# A minibinder for an Actinomycetes N-acetyltransferase

Target N-acetyltransferase: MYLPDYDVTLEPLRADHADAVLAFERENRQYFASWIWDRGDEFFTDYATRHAALLAEQEADVCRFHVLVDGTGAVVGRVNLMDLVNGSAELGYRIAEKWAGKGLATAAVRAIIEVARTDYGLTALTAGASDHNGASQAVLTRTGFRPVGSSSTDLGPGKKYELSLESE

Starting binder: MTKEEFEERVEAVAAELPEKERRLFLMYVGTRFSYNPPLVPLSPEEIRESFERLREKFREILEAR

Co-folded model of the target and the binder:
Amino acid sequence: MYLPDYDVTLEPLRADHADAVLAFERENRQYFASWIWDRGDEFFTDYATRHAALLAEQEADVCRFHVLVDGTGAVVGRVNLMDLVNGSAELGYRIAEKWAGKGLATAAVRAIIEVARTDYGLTALTAGASDHNGASQAVLTRTGFRPVGSSSTDLGPGKKYELSLESE
Amino acid sequence: MTKEEFEERVEAVAAELPEKERRLFLMYVGTRFSYNPPLVPLSPEEIRESFERLREKFREILEAR
Repeated sequence: MYLPDYDVTLEPLRADHADAVLAFERENRQYFASWIWDRGDEFFTDYATRHAALLAEQEADVCRFHVLVDGTGAVVGRVNLMDLVNGSAELGYRIAEKWAGKGLATAAVRAIIEVARTDYGLTALTAGASDHNGASQAVLTRTGFRPVGSSSTDLGPGKKYELSLESE
Repeated sequence: MTKEEFEERVEAVAAELPEKERRLFLMYVGTRFSYNPPLVPLSPEEIRESFERLREKFREILEAR
């Protein structure tokens, strides 16, 4: 799905994305570690095996992984639907630091909501956001997610969100 | 929970699993969290067959004190 306001395309994860995803994670490592646990050095040492594991889970249809690709072919974000069960999946995303505060996260979440509903036939999405991550909470709220409780199972204090994809 | 506590719980659960299921479980955790076990090639069929059990095992980690 093309996002014309950003010249960015949401693409299902492919084998040929490996180098671009590795570069994206390397370039934004410190930025992401300010919000969540750092990837660790080992993530970068054997990324090829890790990328193959993502593709295997996608082929198993237990997750649907996506990347945001700009006009130069660089990966500028990741937008994932994890743990597909009973028409529901958990949304996770991360956006490059250089795009922070420019609306790309909101546009990407709106795009994946449409793909989840129309292409994947999902009926609901869940998401979590840390209490310290006001930007993520705002993106989820703007895109129609509703808070439904405290997260008792996340990696820190936060909120759980849900979005119904059913029009009725 | 700290990253070290999380990893300790993951490894404790994994130690109780038969070797094939242990590898699938570690992959399940590693593709969702910042956890870097030694990964080996796994077939989509093996993943699909074990997915619900692995998901349940992981929920137990998140619910432990």

None of these binders was made or tested; all structures and binding effects are predictions.

## The central loop and its flanking helices

Step 1 changes the binder's N to A at position 36 and L to V at position 42. N36, in the central loop, hydrogen-bonds to target R50 and the R39 backbone and rests against E42, F43 and R50; binder L42 grazes target A56. Computed binding goes up, making this the incumbent, the design that further changes build on. A36 keeps target E42, F43 and a backbone bond to R50, so a small side chain seems sufficient, though the gain is unexplained.

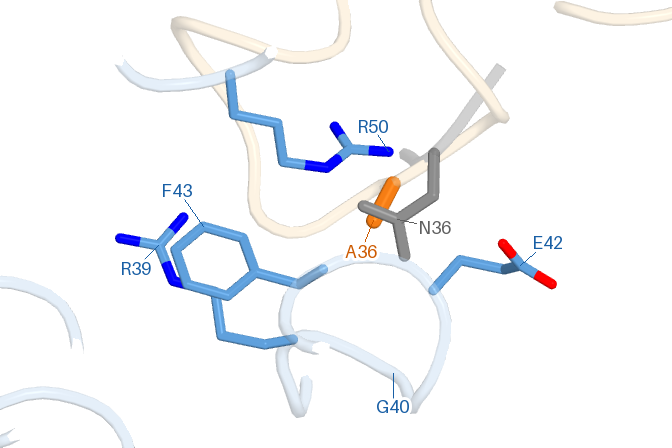
N to A at position 36 beside target R39, E42, F43 and R50, with the old side chain gray, the new orange and target residues blue. Each close-up shows one of several predicted models, with close polar atoms joined by dashes; the text follows the consensus of the predictions, so the two can differ.

Step 2 tries K to N at position 3 and T to A at position 31. K3 lies against target W37 and hydrogen-bonds to the D38 backbone; binder T31 touches target L54 and bonds to E57. The variant is predicted to bind far worse. Both hydrogen bonds vanish, and either loss could matter.

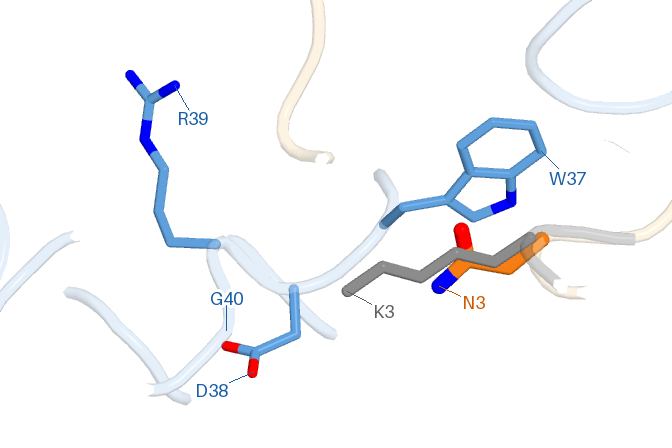
K to N at position 3, near target W37 and D38.

Step 3 combines M to W at position 1, Y to N at 28, T to V at 31 and E to V at 52. Y28 and T31, in helix 2, hydrogen-bond to target D83 and E57 respectively; M1 and E52 skim target W37 and V85. Computed binding drops steeply. No reliable placement emerges, perhaps because valine lacks threonine's hydroxyl and asparagine lacks tyrosine's reach.

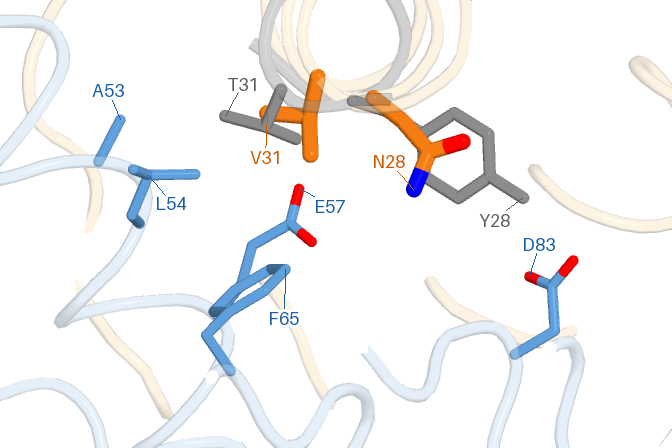
T to V at position 31 and Y to N at 28, with target L54, E57 and D83.

Step 4 pairs K to N at position 3 with L to Q at position 39. K3 engages target W37 and D38, while L39 leans on target R50. By the model, binding is less likely. N3 bonds to target W37 instead of D38, and Q39 only brushes target T49. Leucine may better suit arginine's hydrocarbon stem.

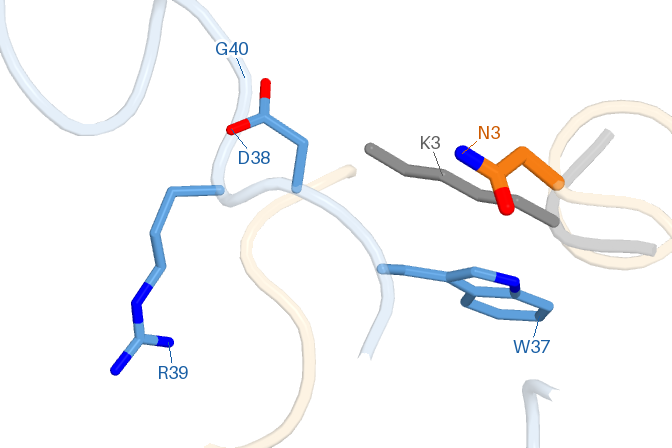
Target W37 and D38 around K to N at position 3.

Step 5 makes G to S at position 30 and I to V at position 47. G30 grazes target R50; I47, in helix 3, meets target A56, E57 and A60. This design is predicted to bind better and becomes the incumbent. V47 keeps target E57 and A60, and binder M27 gains target A53, suggesting that the helices settle a little differently.

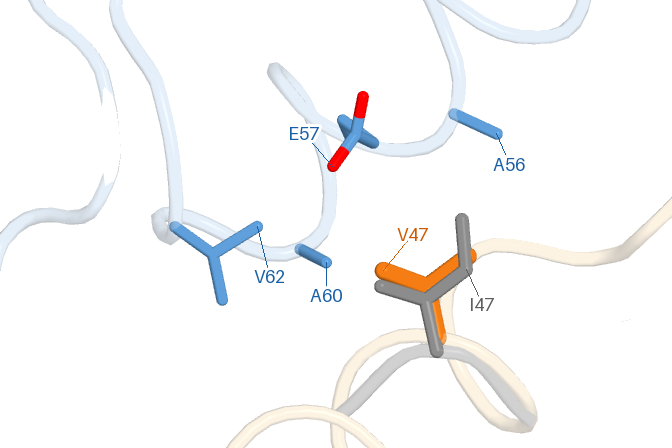
I to V at position 47, among target A56, E57 and A60.

Step 6 brings E to I at position 7, M to V at 27, E to Q at 56 and F to L at 58. Only M27 has steady contacts, with target A53 and E57. Computed binding rises, and all four changes carry forward. V27 scarcely reaches target A53, and binder F33 loses its packing on target D154, so the contacts do not explain the gain.

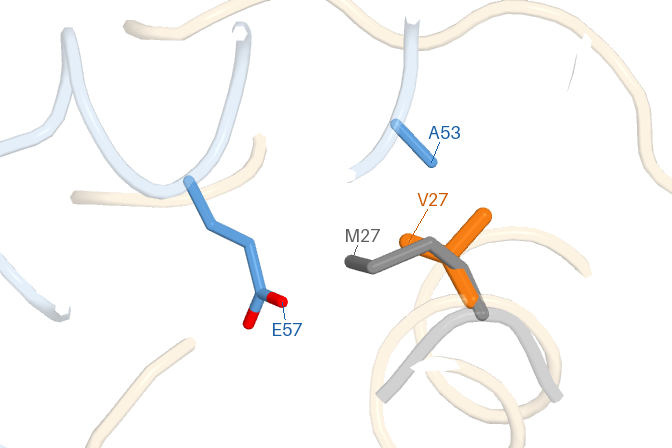
M to V at position 27, facing target A53 and E57.

Step 7 reverts A to N at position 36 and Q to E at position 56. A36 contacts target E42, F43 and R50; binder Q56 has no steady partner. Computed binding is about level, and the incumbent stays. N36 regains its bond to the target's R39 backbone, which apparently adds little here.

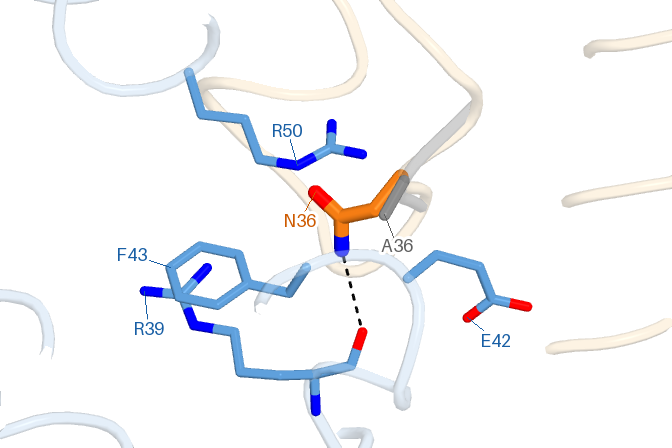
A to N at position 36, with target R39, E42, F43 and R50.

## The surface around target E57 and D83

Step 8 introduces K to S at position 3, R to T at 32, A to P at 36 and F to Y at 51. K3 holds target W37 and D38, and R32 forms salt bridges with target E57 and D83. A36 meets target E42, F43 and R50, while F51 covers target V62, D83 and V85. The model finds binding much less likely. The binder shifts, losing the salt bridges and several loop bonds, which Y51's new bond to target E57 presumably cannot offset.

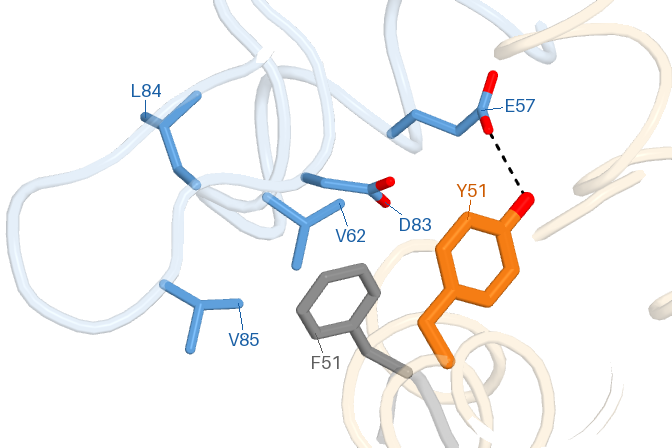
F to Y at position 51, near target E57, V62, D83 and V85.

Step 9 makes F to L at position 33, L to W at 39, V to A at 47 and R to H at 55. F33 skims target W37 and D154, L39 touches target R50, V47 meets target E57 and A60, and R55 lies along target D83 and V85. Computed binding falls sharply. The binder docks differently, leaving A47 and H55 without steady partners. Added loop bulk and a smaller helix face may together spoil the fit.

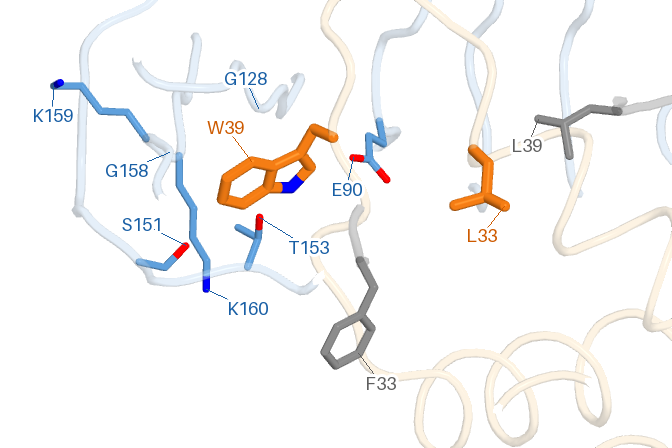
L to W at position 39 and F to L at 33, with the old binder laid onto the new pose near target E90, G128 and T153.

Step 10 tries F to A at position 51 and R to Q at position 65. F51 spans target V62, D83 and V85; binder R65 makes no lasting contact. Predicted binding is essentially unchanged, so the incumbent remains. A51 still touches target V62, now joined by binder V47, which may compensate for the missing ring.

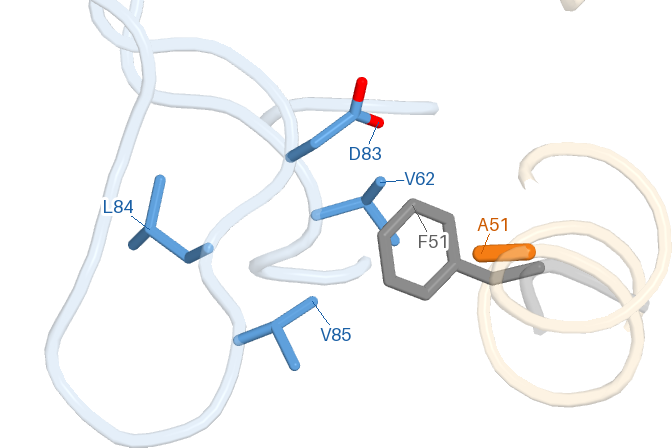
F to A at position 51, opposite target V62, D83 and V85.

Step 11 combines M to Q at position 1, F to L at 6, F to Y at 51 and R to H at 55. M1 grazes target W37 and D154, F6 presses on target W37, and F51 and R55 share target D83 and V85. The design is predicted to bind worse. Y51 and H55 both hydrogen-bond to target D83 while binder Y28 stops doing so, suggesting competition for one carboxylate.

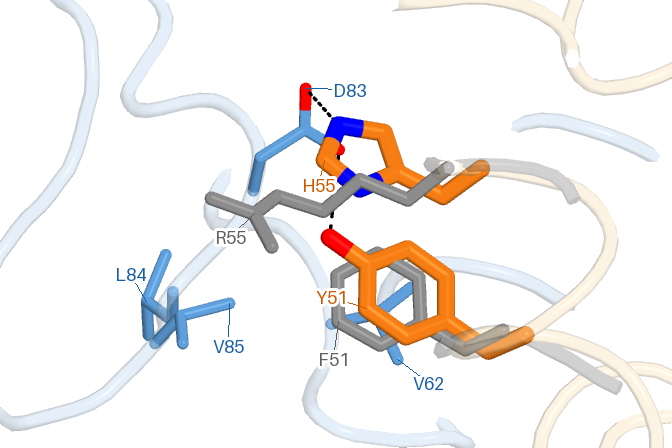
F to Y at position 51 and R to H at 55, beside target V62, D83 and V85.

Step 12 changes R to V at position 32 and R to K at position 48. R32 bridges target E57 and D83; R48 hydrogen-bonds to the target backbone at E59 and A60. Computed binding goes far down. Both sets of bonds disappear, probably because valine has no charge and lysine lacks arginine's broad array of donors.

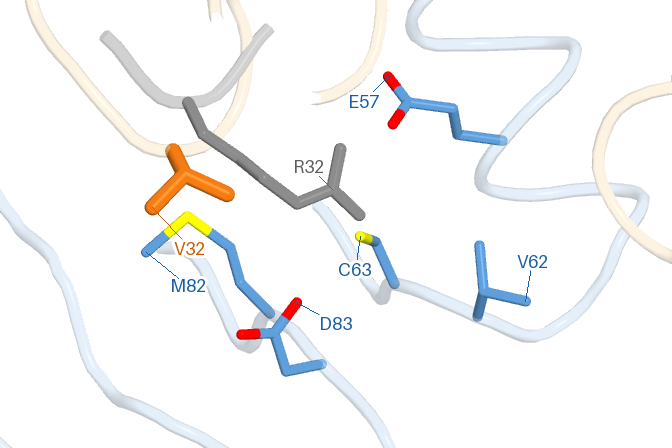
R to V at position 32, with target E57, M82 and D83.

Step 13 makes Y to K at position 28 and R to V at position 48. Y28 bonds to target D83, and R48 to the target's E59 and A60 backbone. Binding becomes far less likely, by the model. The binder cannot be placed with confidence, so the cause is uncertain, though valine's side chain cannot supply arginine's hydrogen bonds.

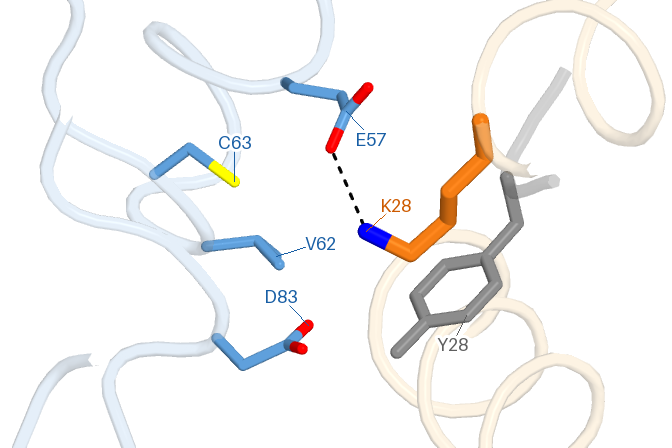
Y to K at position 28, near target E57 and D83.

## The target's W37 loop and the binder's N-terminus

Step 14 pairs S to G at position 34 with R to F at position 55. S34 touches target W37 and bonds to its backbone; R55 rests on target D83 and V85. The variant is predicted to bind much worse. No dependable arrangement appears; glycine may loosen the loop, or phenylalanine may sit poorly beside an acid.

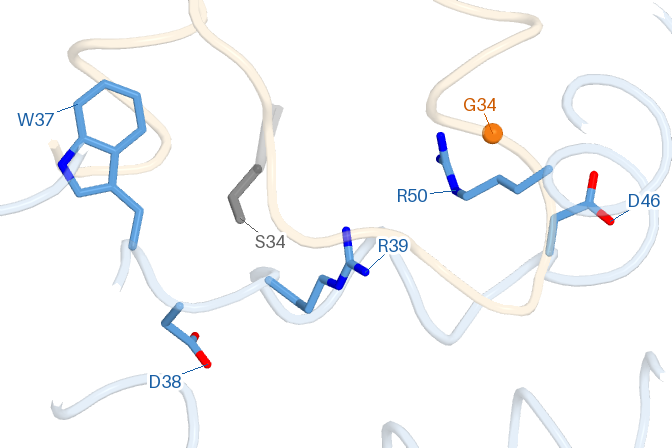
S to G at position 34, with the variant laid onto the earlier design's pose near target W37 and R50.

Step 15 swaps K to R at position 3 and R to K at position 32. K3 contacts target W37 and D38; R32 pairs with target E57 and D83. Computed binding goes down. R3 loses the bond to target D38, and K32 pairs with target D83 and E90, abandoning E57. Geometry seems to matter beyond charge.

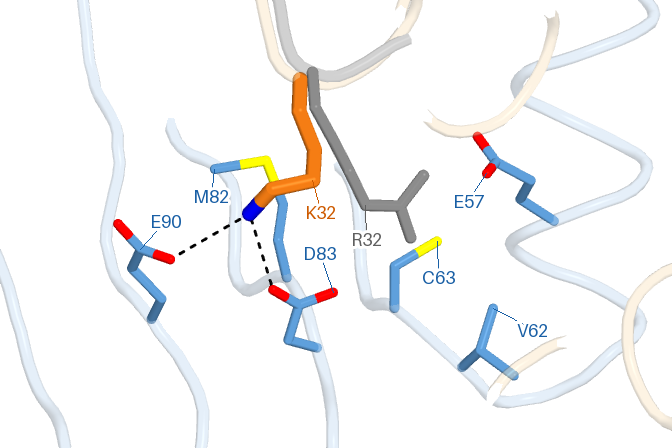
R to K at position 32, among target E57, D83 and E90.

Step 16 tries K to L at position 3 and R to Q at position 48. Both old residues bond to the target backbone, the first at D38 and the second at E59 and A60. A large fall in computed binding follows. Those bonds are lost and the binder shifts, taking its F51 and R55 off target V85, as though two anchors had slipped.

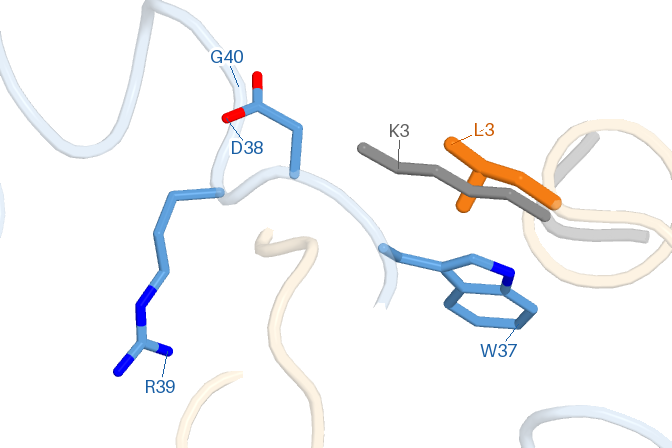
K to L at position 3, beside target W37 and D38.

Step 17 makes M to S at position 1 and K to P at position 3. M1 only brushes target W37 and D154, whereas K3 rests on target W37 and bonds to D38. The result is predicted to bind worse. P3 keeps the tryptophan contact but cannot donate a hydrogen bond, the likelier cause, although neither change is isolated.

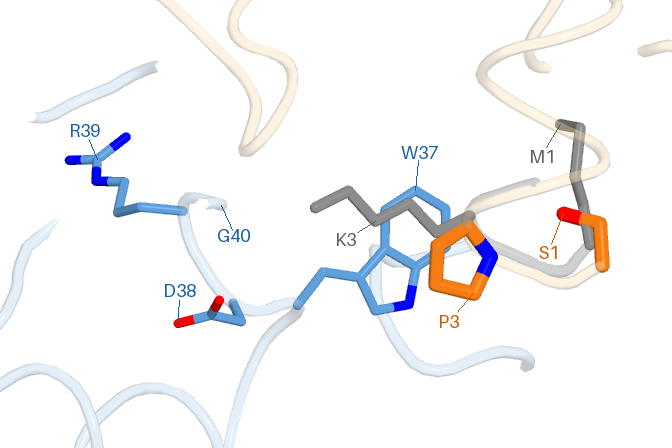
K to P at position 3 and M to S at 1, near target W37 and D38.

## What the target wants

The best design is the incumbent from step 6, which also carries the changes of steps 1 and 5. It is predicted to bind far better than the start, with a confidently modelled interface.

Final binder: MTKEEFIERVEAVAAELPEKERRLFLVYVSTRFSYAPPLVPVSPEEVRESFERLRQKLREILEAR

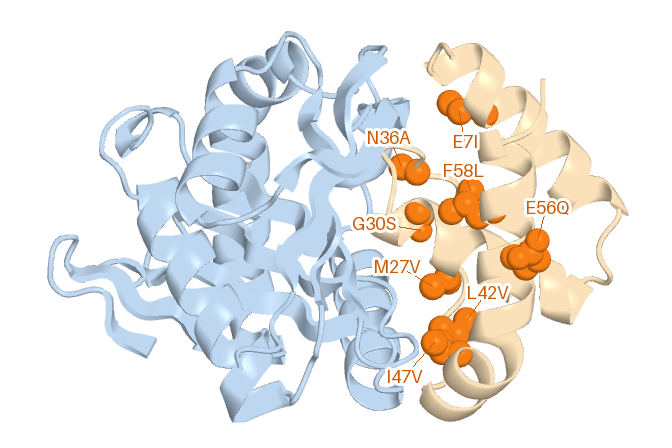
The final complex, with the target pale blue, the binder pale orange and side chains that differ from the start as orange spheres.

The predictions favor arginine at binder position 32, bridging target E57 and D83, supported by the hydroxyls of binder Y28 and T31. They also favor binder K3, S34 and R48 bonding to the target backbone, F6 against target W37, L39 against target R50, and R55 along target D83 and V85. Because changes always come in groups, these assignments are inferences.

Smaller side chains appear acceptable at binder positions 27, 36 and 51, and valine suits 47. The predictions discourage removing the polar anchors, treating lysine and arginine as interchangeable, or crowding target D83 with extra donors.